# Tuning a nanobody against a VapC ribonuclease

A leucine on one of the target's helices stands out at this site, with three side chains of the starting nanobody gathered against it and charged residues nearby. The target is a bacterial PIN domain ribonuclease of the VapC toxin family. Every structure and binding outcome here is a computational prediction, and none comes from an assay.

Target sequence: MILVDTSVWIDHLRYRDVQLKLLLENGMVCVHPMVIGELACGNLKTRETVLDLLQSLPTVRCAENEEVLFFIEQRQLMGRGIGYIDAHLLASTLLEGSVRFWTRDKRLAAIATAFECAFSEPTH

Starting nanobody: EVQLVESGGGLVQAGGSLRLSCAASGSISSRLLQRWYRQAPGKQRELVASITAGGFIKYVDSVKGRFTISRDNAENTLYLQMNSLKPEDTAVYYCWDLGDDPDFEDYWGQGTQVTVSS

The two are predicted to dock like this:
């Protein structure tokens, strides 16, 4: 299963991403409620149907607030240019050792790679 | 452009079974999410069951264990097997389809009547 970050969803909604389409068709995509919330705060062209899809996909097990705060301290994530939602996504990914995390934010992708939980896009 | 046509509705006694079919035709693209909805007289339309392209299935609590959603991608057909039918299941049943192209457009069938007598 691949947990897909807001950055990748935005690209897909704007320019239709071939890799995300393939993962969706093969049933390899899961969602985090905070990613759904971030997308819902945006100006979605086909709002109702996009939210319907997101809410119908498998949901990753979500780290609790205390687990995320512990994770931030344990892994020293403060001051590294990532937000609280990013920490929730990373922590939740690591709770389910079989989940890979896909983001196009360069800082967040580097951190996910260091934690050995990054999904690597095929190049060219 | 997808056209959806439901069939298999009818009159059945409580405890009986029906199998609804929804045949898709036209310019069929990626089908990311497919659903059955129902609408009883004087009530709002409600979700019954959904299935994603990857086969992830959800049901409304009132039909769990009694209804089964499935599909045949080779025939572009969605099914709803309805067992242990109750009078409360009486409604017009609609299929619904969501594609990735173009821009997450959705499509509705015309509906098929299901009537469960006591």

Numbering runs sequentially along each chain, not by an antibody scheme. Substitutions are always in the nanobody, and each mutant is compared with the parent sequence, meaning the best design up to that point.

## CDR2 and the polar rim

A53Y with G54R is predicted to diminish binding sharply. In the parent sequence, A53 rests on target E25, while G54 only grazes target L24, E25 and G27. The mutant has no reliable docked model. Two large side chains may crowd this close approach, though their effects cannot be separated.

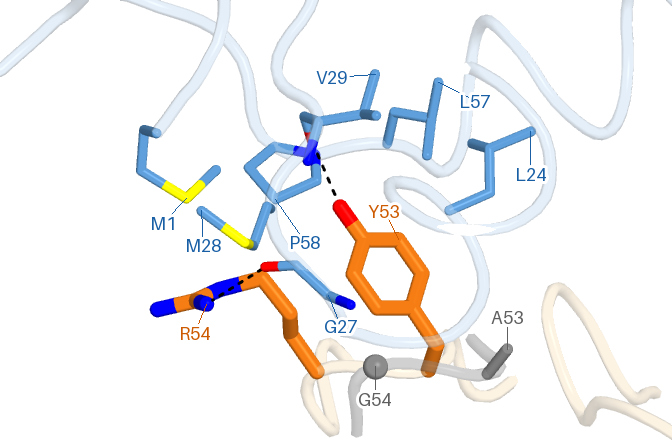
A53Y and G54R near target L24, G27 and P58, with old side chains in gray, new ones in orange and target residues in blue. Here and below, any dashes link polar atoms that lie close in one sampled model; the description keeps to bonds found in a majority of the models.

Pairing G54R with D101G also brings a steep drop in predicted binding. D101 in CDR3 forms a salt bridge with target K21, which glycine cannot make, and again no dependable complex emerges. The shared arginine is a suspect, but the missing charge could matter too.

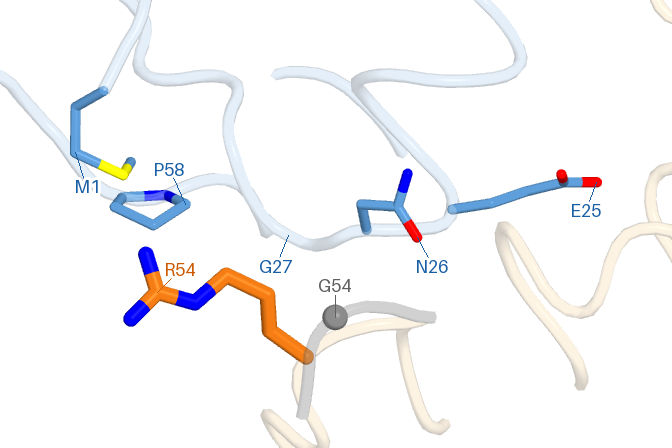
G54R beside target E25, N26 and G27.

S30A plus D100N leaves predicted binding essentially unchanged. In CDR1, the serine's hydrogen bond to target E25 becomes simple packing. In CDR3, N100 gives up the aspartate's hydrogen bond to target H12, instead lying against target K21 and E25 and hydrogen bonding to the K21 backbone and to E25. The polar contacts may simply offset each other, and the parent sequence stays.

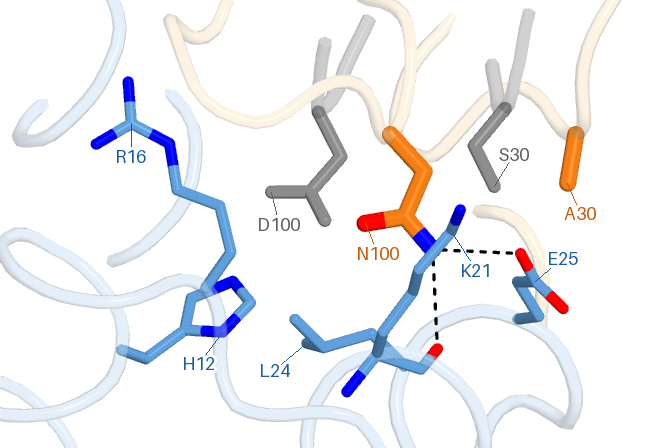
D100N and S30A with target H12, R16, K21 and E25.

## CDR1 and its neighbors across the helices

Together, S30P and L33I are predicted to boost binding. P30 packs against target E25 where serine made a hydrogen bond. I33 keeps the leucine's contacts with target L53 and S56 but leaves D52.

Elsewhere, nanobody R35 stops packing on target D52, T52 leaves target S56, and K58 loses its hydrogen bond to the target Q55 backbone. D101 also comes near the like-charged target E25. These contacts do not explain the gain, although proline and a beta-branched residue might steady the loop. Both substitutions enter the parent sequence.

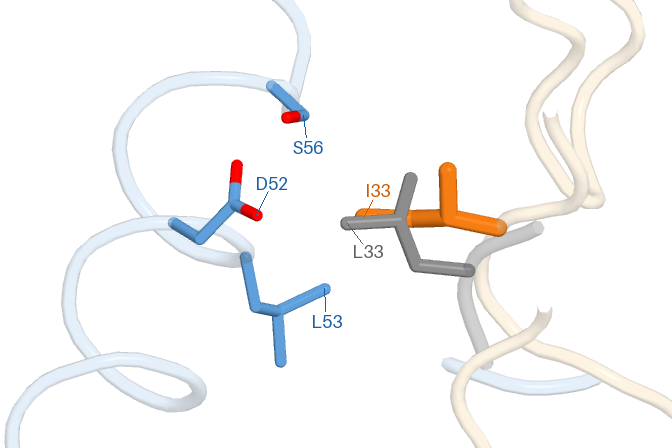
L33I next to target D52, L53 and S56.

Predicted binding falls heavily with L32N and D101A. L32 covers target L24, E25 and L53, whereas the polar asparagine reaches only L53. A101 touches target H12 and R16 but cannot keep the aspartate's salt bridges to R16 and K21. CDR2 picks up a few contacts, while I33, L98 and D100 each lose one. Reduced hydrophobic cover and lost charge pairing are both plausible causes.

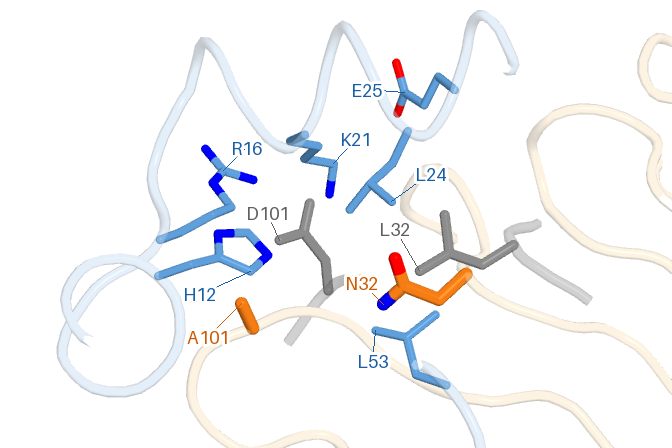
L32N and D101A among target R16, K21, L24 and L53.

The F56I and D103N mutant is expected to bind much more weakly. F56 has no consistent contact in this parent sequence, and isoleucine gains one with target P58. N103 retains the backbone hydrogen bond to target T46, but the salt bridge to target K45 becomes mere packing. R35 also loses its hydrogen bond to target S56, and L98 leaves target L53. The new CDR2 contact apparently cannot make up for these losses.

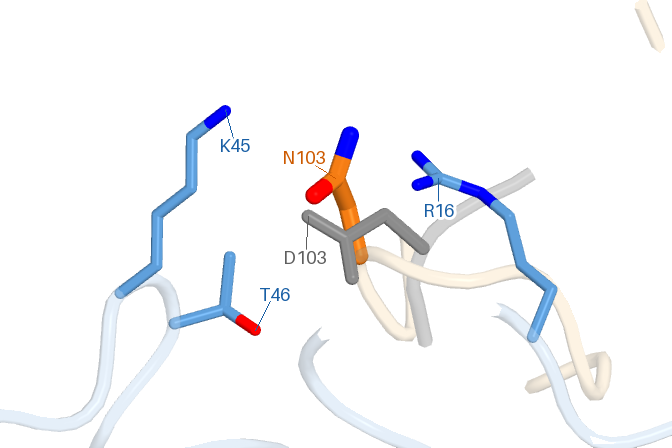
D103N with target R16, K45 and T46.

Combining S29K and L32F is predicted to diminish binding severely. S29 only brushes target E25, so a lysine might conceivably pair with that acid, but the mutant cannot be placed with confidence. L32 fits between target L24, E25 and L53, and a rigid ring may be the wrong shape for that space.

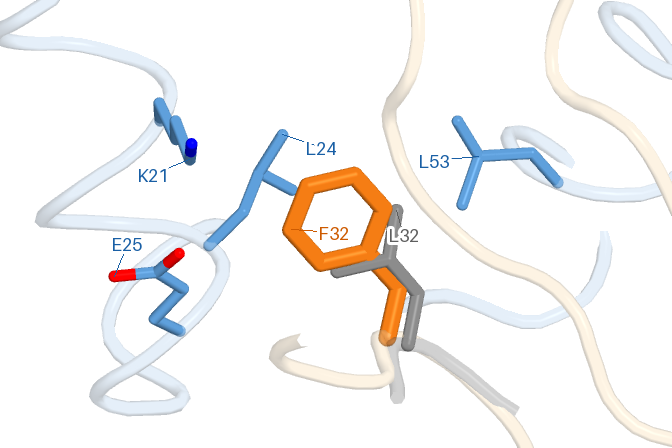
L32F beside target L24, E25 and L53.

## The hydrophobic patch and its edges

G54W with F104I causes a large loss of predicted binding. F104 in CDR3 lies against target H12, L13, V50 and L53, and its backbone hydrogen bonds to target T49. G54 just skims target G27. With no trustworthy model of the mutant, the explanation is tentative: isoleucine may underfill the patch, tryptophan may crowd CDR2, or both.

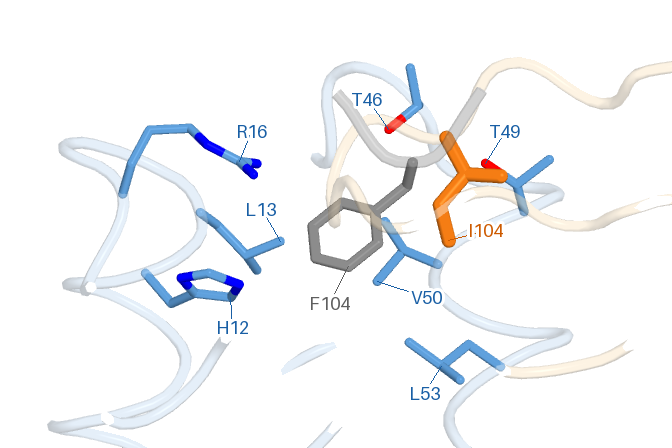
F104I laid onto the parent sequence's pose, with target H12, L13, V50 and L53.

Introducing D100Y and F104W is likewise predicted to diminish binding greatly. Y100 lies along target H12, R16 and K21, but lacks the aspartate's hydrogen bonds to H12 and R16 and its salt bridge with R16. W104 touches target H12, T49 and L53, losing L13, V50 and the backbone bond to T49. CDR2 gains contacts as D103 and D106 lose theirs with target T46 and T49, respectively. The larger ring may sit less deeply, so more aromatic surface need not mean better packing.

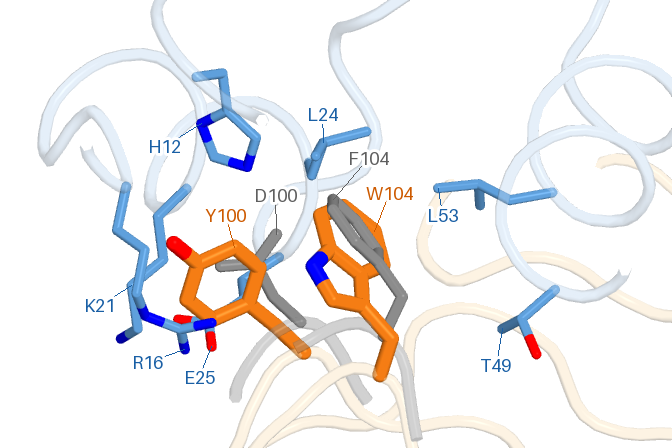
F104W and D100Y with target H12, R16, K21, T49 and L53.

For P30Y with D101S, modelled binding is far weaker. The compact proline packs on target E25, and D101 pairs with target R16 and K21. Tyrosine adds bulk and serine removes the charge, but no convincing complex forms to show which matters more.

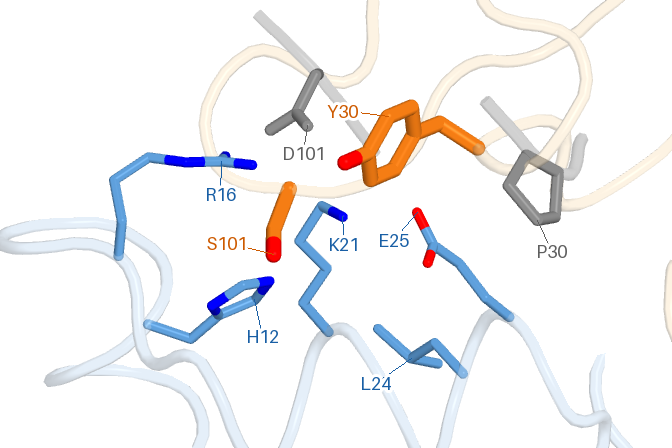
D101S and P30Y laid onto the parent sequence's pose, near target R16, K21 and E25.

P30S alongside L32F is predicted to diminish binding drastically. Both original residues touch target E25, with L32 also spanning target L24 and L53, and the mutant finds no secure placement. Serine at position 30 is compatible with docking in the starting design, and L32F has now appeared in two mutants that do not dock reliably. That points toward the phenylalanine without proving it.

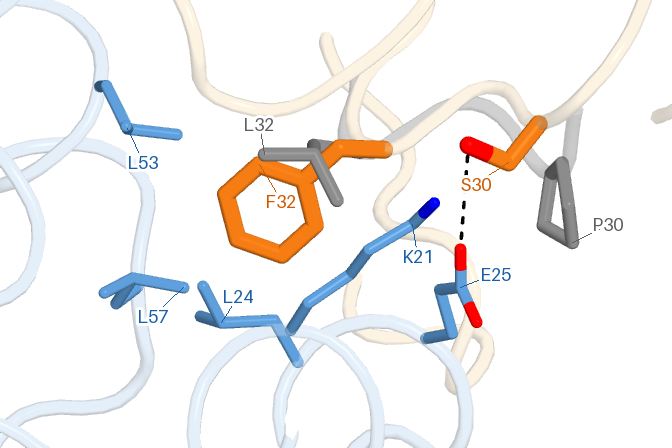
L32F and P30S around target L24, E25 and L53.

## Along CDR3

G99V with D106T is predicted to boost binding. Neither glycine nor valine at position 99 touches the target consistently, and T106 only grazes target T49, where aspartate packs against it. F104, however, now reaches target L24 as well. D101 moves away from the like-charged target E25, while the salt bridges from D101 to target K21 and from D103 to target K45 disappear.

The benefit may be indirect, with valine restricting the loop and helping seat F104, but neither substitution is tested alone. Both join the parent sequence.

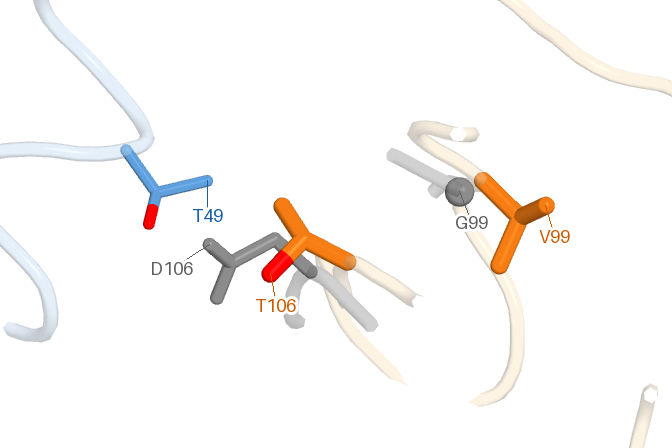
D106T and G99V with target T49.

A steep fall in predicted binding follows F104H with T106P. F104 now contacts target H12, L13, L24, V50 and L53, a largely nonpolar surface that probably suits the smaller, more polar histidine poorly. T106 has little contact to lose, though proline could distort the backbone. The mutant's position on the target is unresolved.

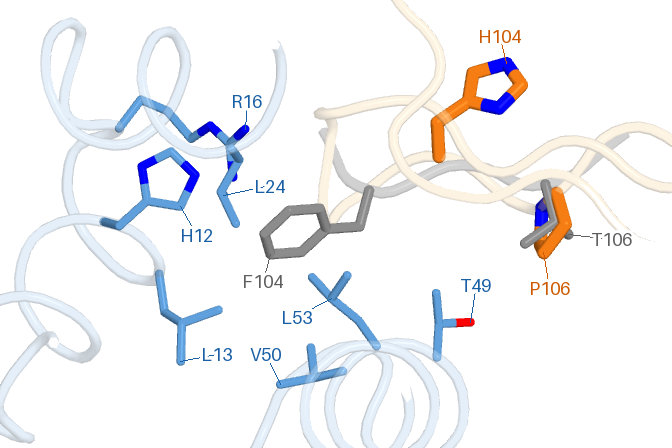
F104H and T106P laid onto the parent sequence's pose, with target L13, L24, T49 and L53.

D100P and P102G together are predicted to diminish binding by a wide margin. P100 packs on target K21 and E25, forfeiting the hydrogen bond to H12 and the salt bridge to R16. G102 preserves the backbone hydrogen bond to target R16. D103 gains contacts with target T46, but F104 loses target L13. Moving the proline may reshape the loop, on top of removing a polar side chain.

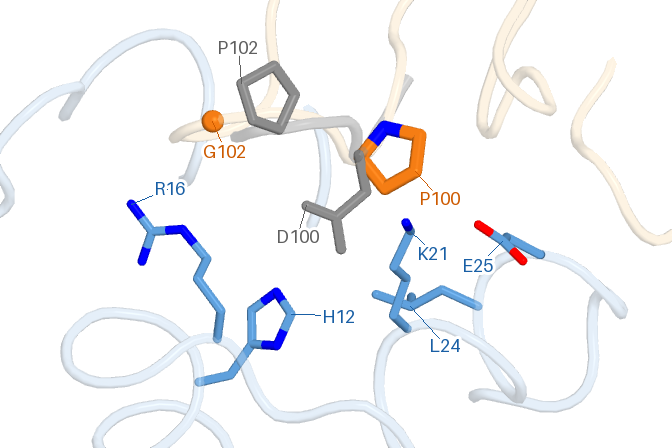
D100P and P102G near target H12, R16, K21 and E25.

With G54L and F104P, predicted binding again drops sharply. Leucine adds bulk where G54 hardly touches target G27, and proline removes the phenyl ring that spans the hydrophobic patch. Either could account for the absence of a reliable complex.

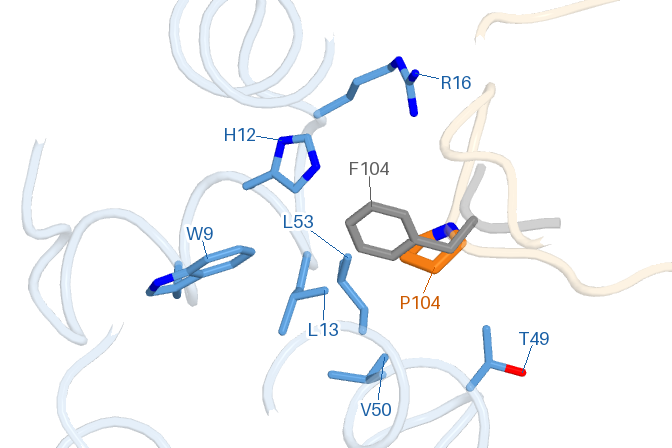
F104P among target W9, H12, L13, V50 and L53.

## What this target wants

The best design carries S30P, L33I, G99V and D106T. It is predicted to bind far better than the starting nanobody, with a confidently modelled interface.

Final nanobody: EVQLVESGGGLVQAGGSLRLSCAASGSISPRLIQRWYRQAPGKQRELVASITAGGFIKYVDSVKGRFTISRDNAENTLYLQMNSLKPEDTAVYYCWDLVDDPDFETYWGQGTQVTVSS

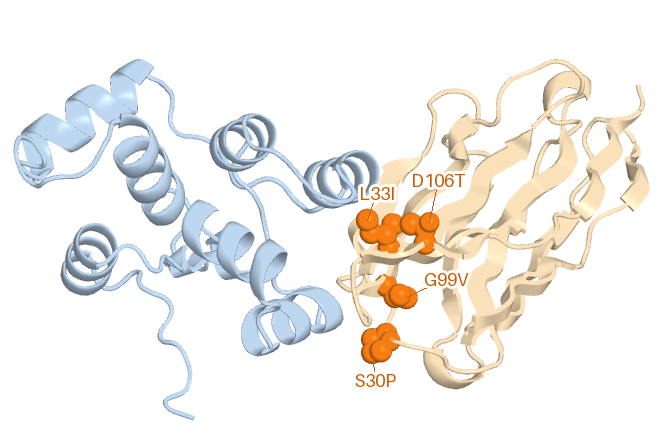
The whole final complex, with the target in pale blue, the nanobody in pale orange and side chains that differ from the start as orange spheres.

The predictions favor a hydrophobic center built around target L53. Nanobody F104 covers it along with target H12, L13, L24 and V50, supported by the aliphatic L32, I33 and L98. At the edges, P30 rests on target E25 and F56 on target P58.

Around that center, the models favor complementary polar groups. D100 and D103 pair with target R16, which also hydrogen bonds to the P102 backbone. D100 bonds to target H12 too, although asparagine is tolerated there alongside S30A in the starting background. On the other side, R35 engages target D52 and S56, and K58 reaches the target Q55 backbone.

The predictions argue against bulk at G54, replacing L32 or F104, neutralizing D101 or D103, and putting tyrosine or proline at position 100. All these substitutions come in pairs, so individual blame remains an inference. Both predicted gains leave L32 and F104 in place and introduce proline or beta-branched residues nearby, which suggests keeping those anchors and tuning the loops that hold them.